Researcher: Which surface does this 89-residue minibinder cover on its target, a transcriptional regulator from Methylobacterium?

Target: MTGRPRTDFLARVRESWPDPPDWVVALAEACTSKTQGEVARLIGYSPSAVSATLANKYTGDVAEIAERTRGAFLGQHVVCPRKGRMRRDVCMAWQAKPFAQTSSDRVAMFHACRSGCPHSRLKEG

Starting binder: GLSKKEQLQLLKPEVMKKFEEKMDNYLKGYPEFSEKELDEILADFQYLIFDEVILKNVKLEKPSDYDIVDEFFEEVIKEFKKEFYKKRQ

Predicted complex (target, then binder):
């Protein structure tokens, strides 16, 4: 493995993005250290969508892929109204938990995420 | 107009040729590799070929278009590996 030619994702990003944001650089670095398929899985996108993003040609919701990338690779944080500063992926995990009375913390977080939290992505059905 | 799948099928001979060219060039410097290394090499080639051929010739407009492209490359790589191993028996 040592010495075989590898794709230089950072060089490709610099060619495609006039002023690449930190999350695009992080995405390229992740693709260097992991496979592109693994990176895509970690952020919940297809491998081709990751490739298009690195090429500055993704036609979907760029803000969403940026948020997922920051959460996965830059440790992007939110300020939770109840628990304070936390990683975005931890915040999303709390939002996804169904109601349960396993602990007072679990009950409180369930309600906090549904009581006007600015980071909530939950929708009443 | 042609569906994305039809557009990709028209490009398939060019894509296959690109895989062959990149592999031939790679083998000049690195003639031996494991099965895992082959998968990694082909994934690198896929990234390059996607940019060099697909993005220049196919407009990807919605999320499902990217899934179609991924399915196409799975087909192409499977076919390429089959021919590659056949030549090396």
């Amino acid at each position: 493995m040592t010495g075989r030619p590898r794709t230089d994702f950072l060089a490709r990003v610099r060619e495609s993005w006039p002023d690449p944001p930190d999350w695009v650089v992080a995405l390229a670095e992740a693709c260097t250290s992991k496979t592109q398929g693994e990176v895509a899985r970690l952020i919940g996108y297809s491998p081709s969508a990751v490739s298009a993003t690195l090429a500055n040609k993704y036609t979907g919701d760029v803000a969403e892929i940026a948020e997922r990338t920051r959460g996965a690779f830059l440790g992007q944080h939110v300020v939770c109204p109840r628990k304070g500063r936390m990683r975005r992926d931890v915040c999303m995990a709390w939002q996804a938990k169904p109601f349960a009375q396993t602990s007072s913390d679990r009950v409180a977080m369930f309600h906090a995420c549904r009581s006007g939290c600015p980071h909530s992505r939950l929708k009443e059905g | 107009g042609l569906s994305k799948k039809e557009q990709l099928q028209l490009l398939k001979p060019e894509v296959m040729k690109k895989f062959e060219e990149k592999m031939d060039n790679y083998l000049k410097g690195y003639p031996e590799f494991s099965e895992k290394e082959l998968d990694e090499i082909l994934a690198d080639f896929q990234y390059l070929i996607f940019d060099e051929v697909i993005l220049k010739n196919v407009k990807l407009e919605k999320p499902s278009d990217y899934d179609i492209v991924d399915e196409f490359f799975e087909e192409v790589i499977k076919e390429f590996k089959k021919e590659f191993y056949k030549k090396r028996q």

Modeller: It covers the target's arginine-rich N-terminal loop, a patch around Phe9, and the helix bearing Ser48 with its flanking loops. The binder's second helix supplies much of the interface, while its third sits by target Ser48. All structures and binding changes here are computed, with nothing measured in a lab. Each trial makes substitutions in the best binder so far, the parent.

Researcher: How do leucine in place of Val69 and alanine in place of Asp70 alter the interaction?

Modeller: The predicted interaction is greatly diminished. In the parent, both third-helix residues rest against target Ser48, and Asp70 hydrogen-bonds to target Ser46 and Ser48. The variant cannot be placed reliably on the target. Alanine lacks the carboxylate for those bonds and leucine may crowd the site, but this trial cannot separate the effects.

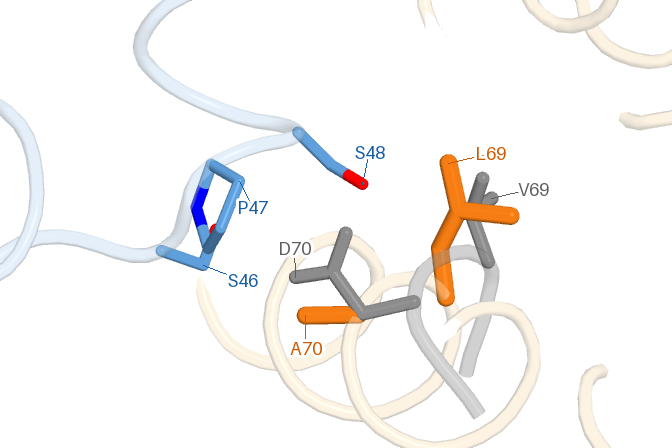
Leucine in place of Val69 and alanine in place of Asp70 by target Ser46, Pro47 and Ser48, with old side chains gray, new ones orange and target residues blue. In every panel, a dashed line is a polar contact in that particular model; the text goes by what most predictions agree on, which may be fewer bonds.

Researcher: What happens to binding with phenylalanine in place of Glu37?

Modeller: It is predicted to weaken. Glu37, on the second helix, lies against target Met1, whereas phenylalanine only grazes target Arg4. An acid probably suits this positively charged region better than a nonpolar ring with little to lean on.

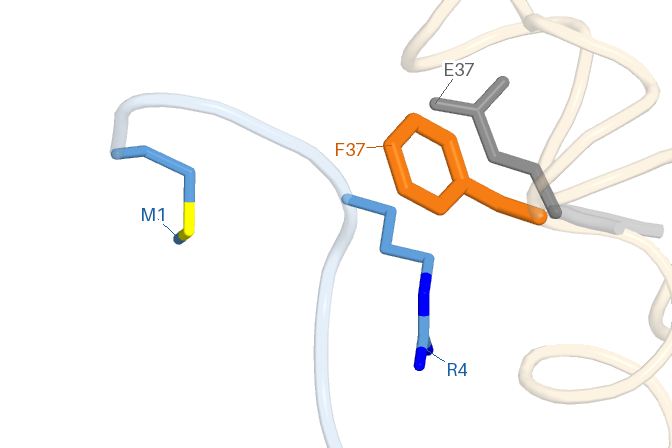
Phenylalanine in place of Glu37, with target Met1 and Arg4.

Researcher: True or false: glutamine in place of Tyr30 would cost some binding.

Modeller: False; predicted binding is roughly retained, and the parent stays. This loop tyrosine covers target Gly3, Arg4 and Pro5 and hydrogen-bonds to the Gly3 backbone. Glutamine makes no lasting contact, so the contacts don't explain the tolerance.

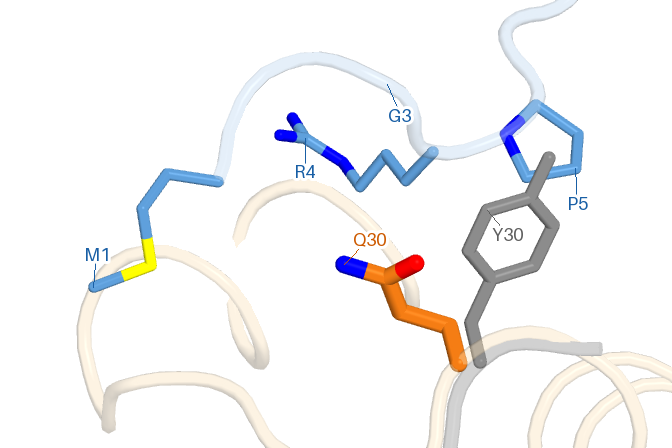
Glutamine in place of Tyr30, near target Gly3, Arg4 and Pro5.

Researcher: How do lysine in place of Tyr47 and isoleucine in place of Leu60 change the interaction?

Modeller: The modelled interaction is sharply reduced. Tyr47, on the second helix, nestles among target Thr7, Phe9, Arg12, Gln36 and Ser51, while the loop backbone at Leu60 bonds to target Thr59. No dependable bound arrangement emerges for the variant. Trading a ring for a positive charge near target Arg12 is a plausible cause, though isoleucine may contribute.

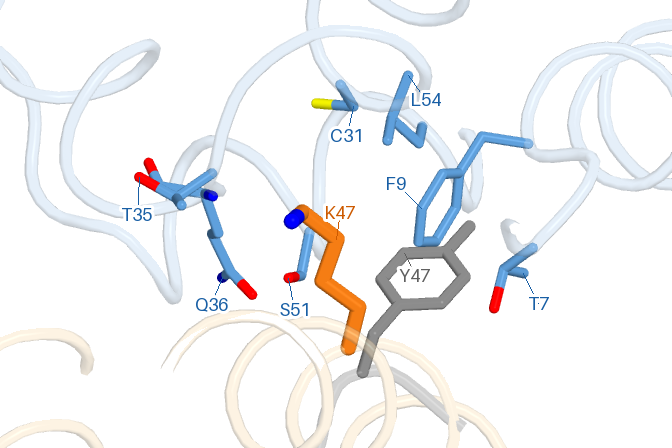
Lysine in place of Tyr47, among target Thr7, Phe9, Gln36 and Ser51.

Researcher: What happens if we go with leucine in place of Tyr26 and glutamate in place of Ala43?

Modeller: Predicted binding improves, and both are carried forward. On the first helix, Leu26 keeps tyrosine's contact with target Pro5 but gives up Arg4. On the second, Glu43 hydrogen-bonds to the backbone of target Gln36 and Gly37, where alanine had no stable contact. Binder Tyr30 gains a bond to the target's Arg4 backbone, and binder Asp44 trades its salt bridge with target Arg6 for bonds to Thr7. The added hydrogen bonds may explain the gain, but neither substitution is isolated.

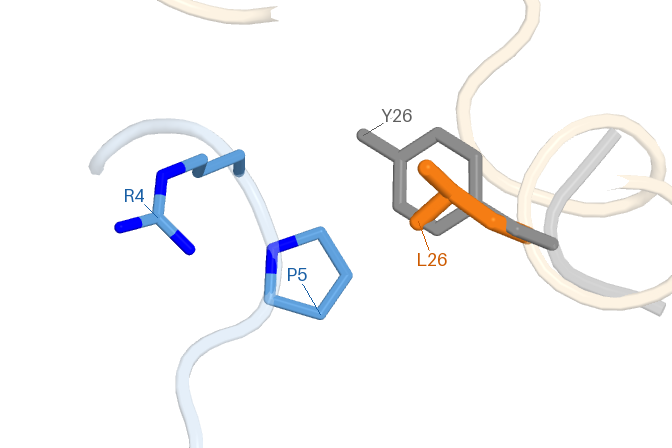
Leucine in place of Tyr26, beside target Arg4 and Pro5.

Researcher: True or false: aspartate in place of Gly29 with methionine in place of Asp51 would cost binding.

Modeller: False; computed binding is about the same, so neither is kept. Binder position 29 makes no steady contact either way. Methionine exchanges a salt bridge with target Arg12 for packing against Ala55, and binder Leu48 stops packing against that arginine. The gain and losses may cancel.

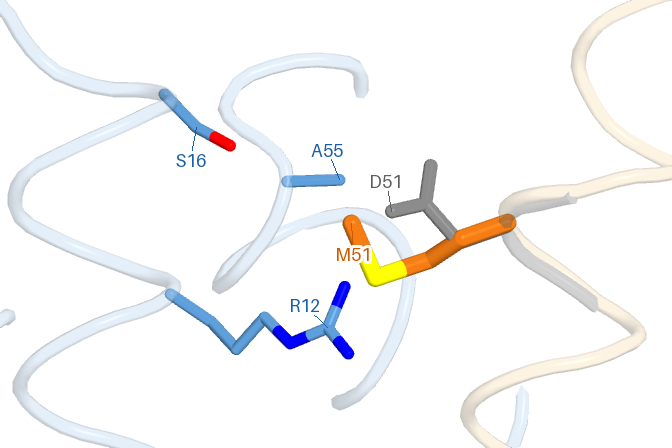
Methionine in place of Asp51, with target Arg12, Ser16 and Ala55.

Researcher: State how glutamate in place of Pro13 alters the interaction.

Modeller: It leaves the predicted interaction essentially unaltered, and the parent stands. Neither residue engages the target from this first-helix position, which probably explains why.

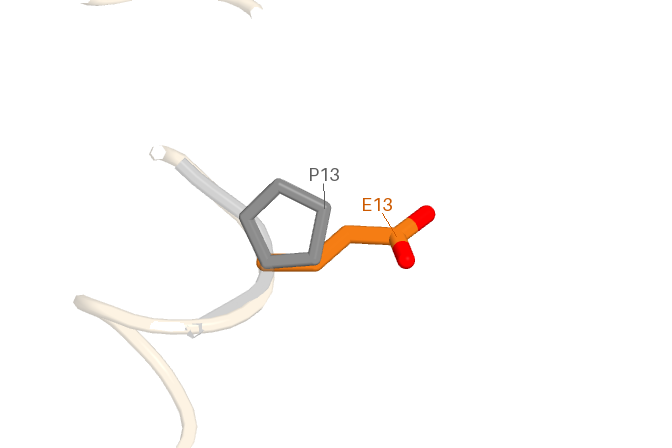
Glutamate in place of Pro13, with no target residue close enough to draw.

Researcher: What happens with glutamine in place of Tyr30 on the current parent?

Modeller: Binding is now predicted to get weaker. Tyrosine lies along target Gly3, Arg4 and Pro5 and bonds to the Arg4 backbone, while glutamine merely brushes Thr2, Gly3 and Arg4. Binder Asp44 also loses its bonds to target Thr7. Perhaps this ring matters more once binder Tyr26 is gone. A substitution tolerated in one parent need not be tolerated in another.

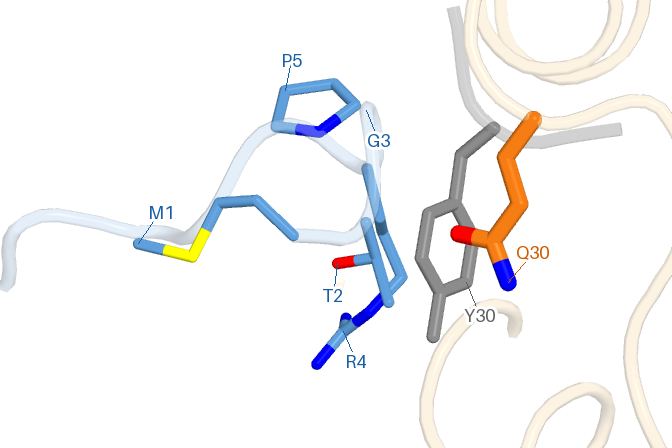
Glutamine in place of Tyr30, alongside target Met1 through Pro5.

Researcher: True or false: glutamate in place of Asp44 and tyrosine in place of Phe50 would cost binding.

Modeller: True, and the predicted loss is large. Glu44 keeps aspartate's links to target Arg4 and Thr7 and adds a salt bridge to Arg6. Tyr50 still sits against target Ser48, Ser51 and Ala52, adding a bond to the Ser48 backbone. Binder Tyr30 loses its hold on target Pro5 and the Arg4 backbone, but the contacts don't readily explain so large a drop.

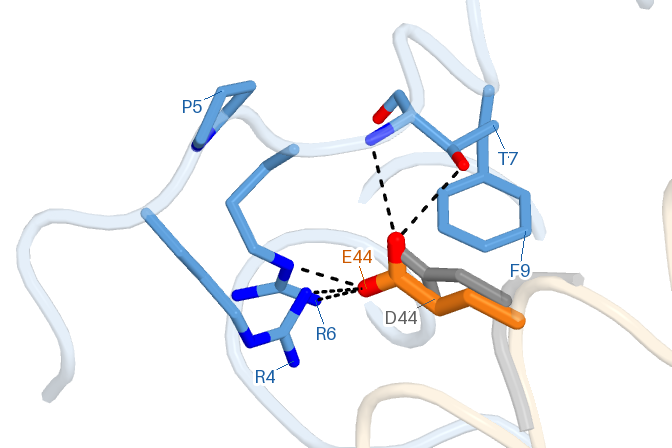
Glutamate in place of Asp44, near target Arg4, Arg6 and Thr7.

Researcher: How do histidine in place of Tyr30 and glutamate in place of Asp44 affect the interaction?

Modeller: The modelled interaction hardly changes, and neither is adopted. Histidine covers target Gly3, Arg4 and Pro5 as tyrosine does, bonding to the backbone at Gly3 instead of Arg4. Glu44 repeats its contacts from the previous trial. That casts suspicion on binder Tyr50 for the earlier loss, unless histidine is compensating here.

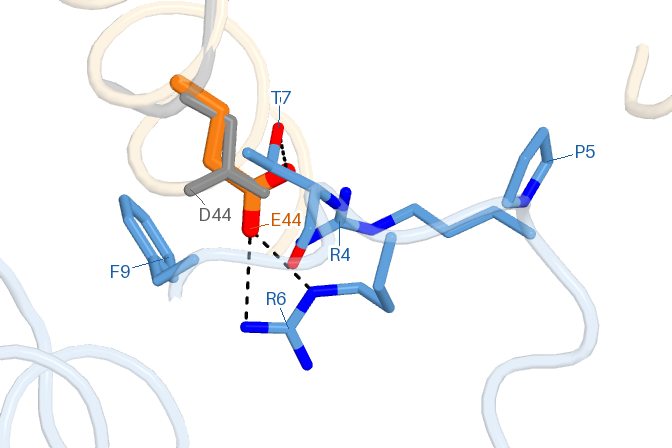
Glutamate in place of Asp44, with target Arg4 through Thr7 and Phe9.

Researcher: What happens with phenylalanine in place of Tyr47 and methionine in place of Asp51?

Modeller: Binding is predicted to improve, making this the new parent. Phe47 keeps tyrosine's contacts with target Thr7, Phe9, Arg12, Gln36, Ser51 and Leu54. Met51 again swaps the target Arg12 salt bridge for Ala55, and binder Leu48 loses its packing against the arginine. Since methionine brought no gain in its earlier pairing, shedding the hydroxyl in a partly nonpolar pocket may be what helps, though the two could act together.

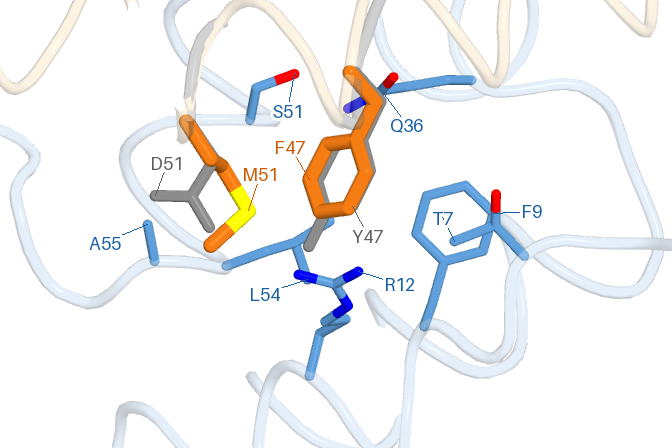
Phenylalanine in place of Tyr47 and methionine in place of Asp51, by target Phe9, Arg12, Leu54 and Ala55.

Researcher: True or false: alanine in place of Glu40 and tyrosine in place of Leu60 would sacrifice some binding.

Modeller: True, predicted binding falls. Alanine loses the salt bridge to target Arg4, and Tyr60 only skims target Ser48 and Thr59, without the former backbone bond. Binder Glu43 also releases target Gln36. New links from binder Asp44 to target Arg6 and binder Tyr66 to target Ser48 apparently don't compensate. Either substitution could be responsible.

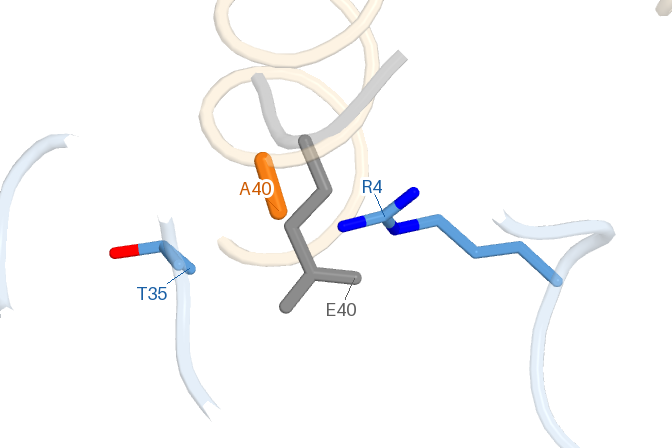
Alanine in place of Glu40, near target Arg4 and Thr35.

Researcher: How do aspartate in place of Tyr30 and threonine in place of Asp67 alter the interaction?

Modeller: The computed interaction is diminished. Asp30 keeps none of the ring's contacts with the target's N-terminal loop, and binder Asp44 loses a bond to target Thr7. Thr67 gives up only a faint touch on target Ser46, so the missing ring seems the likelier cause.

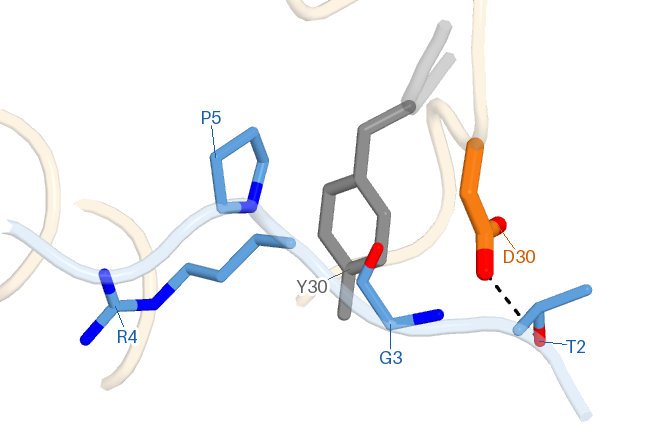
Aspartate in place of Tyr30, with target Thr2 through Pro5.

Researcher: What happens with aspartate in place of Gly29 alone?

Modeller: Nothing much; predicted binding is roughly unchanged, and glycine stays. Neither residue holds a target contact. This suggests that aspartate was not masking a benefit from binder Met51 in their shared trial.

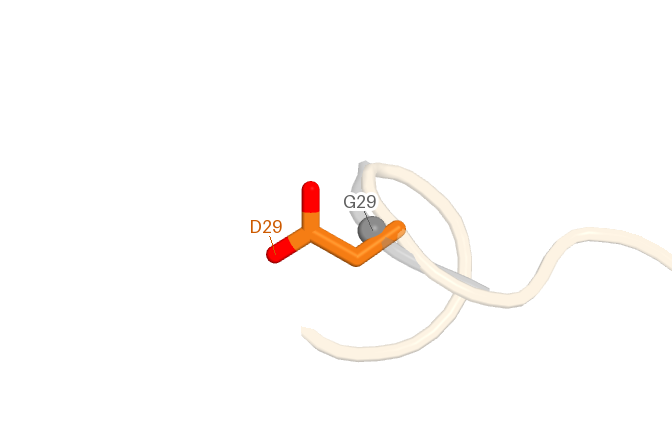
Aspartate in place of Gly29, with no target residue near enough to show.

Researcher: True or false: tryptophan in place of Phe47 and phenylalanine in place of Leu55 would cost binding.

Modeller: True; a great deal of binding is predicted to be lost. Tryptophan leaves target Thr7, Phe9, Arg12 and Leu54, shifting toward Pro47 and Ser48 and hydrogen-bonding to Gln36. Binder Tyr30 and Asp44 lose contacts too. Phe55 meets target Lys57 just as leucine does, so I suspect tryptophan is too bulky for the pocket, although it isn't isolated.

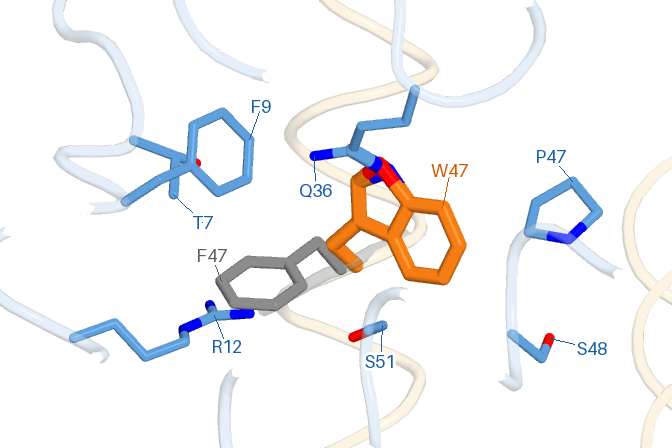
Tryptophan in place of Phe47, among target Phe9, Gln36, Pro47 and Ser48.

Researcher: State how alanine in place of Asp70, by itself, alters the interaction.

Modeller: The predicted interaction is diminished. Aspartate's hydrogen bonds to target Ser46 and Ser48 and its packing against Pro47 and Ser48 give way to a bond from the binder's backbone to Ser48. Serine hydroxyls are good partners for a carboxylate, which probably explains the cost. The larger loss with binder Leu69 hints that leucine also hurts, but the parents differ.

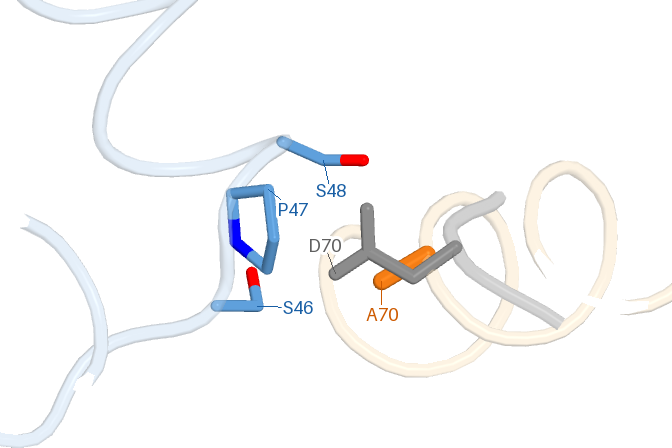
Alanine in place of Asp70, beside target Ser46, Pro47 and Ser48.

Researcher: What happens if we go with glutamate in place of Leu48?

Modeller: Predicted binding improves, and the substitution is kept. Leucine scarcely reaches target Thr7 and Arg12, whereas glutamate rests against Thr7 and hydrogen-bonds to it. Binder Asp44 regains its salt bridge to target Arg6, and binder Met51 now meets target Arg12, although binder Tyr30, Glu43 and Asp44 each give up a hydrogen bond. An acid likely suits this polar, positively charged edge better than leucine.

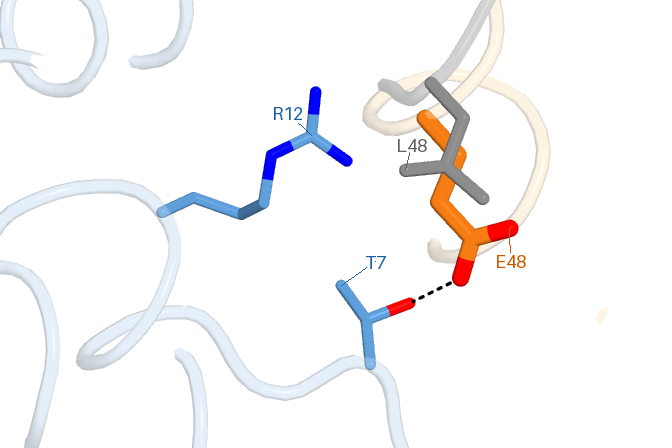
Glutamate in place of Leu48, with target Thr7 and Arg12.

Researcher: Which design is best overall?

Modeller: That last one, which carries Leu26, Glu43, Phe47, Glu48 and Met51. Its interface is confidently modelled, and it is predicted to bind far better than the start.

Final binder: GLSKKEQLQLLKPEVMKKFEEKMDNLLKGYPEFSEKELDEILEDFQFEIFMEVILKNVKLEKPSDYDIVDEFFEEVIKEFKKEFYKKRQ

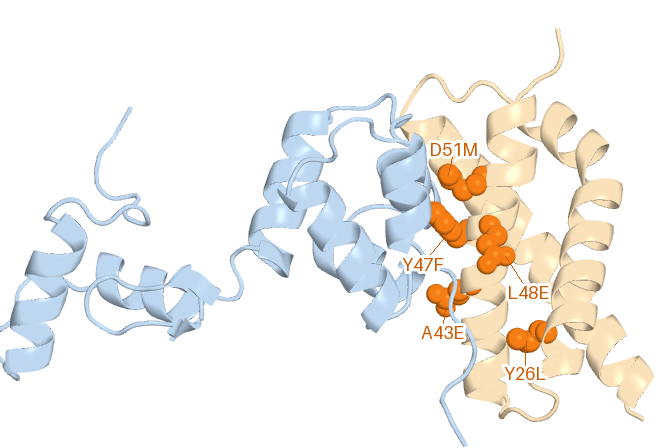
The whole final complex, with the target pale blue, the binder pale orange and side chains that differ from the start as orange spheres.

Researcher: What does this target want from a binder?

Modeller: The predictions favor acids along the binder's second helix: Glu40 and Asp44 facing the target's N-terminal arginines, Glu43 by target Thr35 and Gly37, and Glu48 at target Thr7. Among them they favor nonpolar packing, with binder Phe47 in the pocket by target Phe9, and binder Phe50 and Met51 against the target's Ser48 helix. At one end, binder position 30 prefers a ring, tyrosine or perhaps histidine, once Leu26 and Glu43 are present. At the other, binder Asp70 supplies a carboxylate for the target's serines, while binder Tyr66, never varied, and the Leu60 backbone hold target Thr59.

They disfavor phenylalanine at binder position 37 and alanine at 70. With less certainty, because these come from paired substitutions, they also argue against lysine or tryptophan at 47, tyrosine at 50, aspartate at 30, leucine at 69, and alanine at 40 together with tyrosine at 60.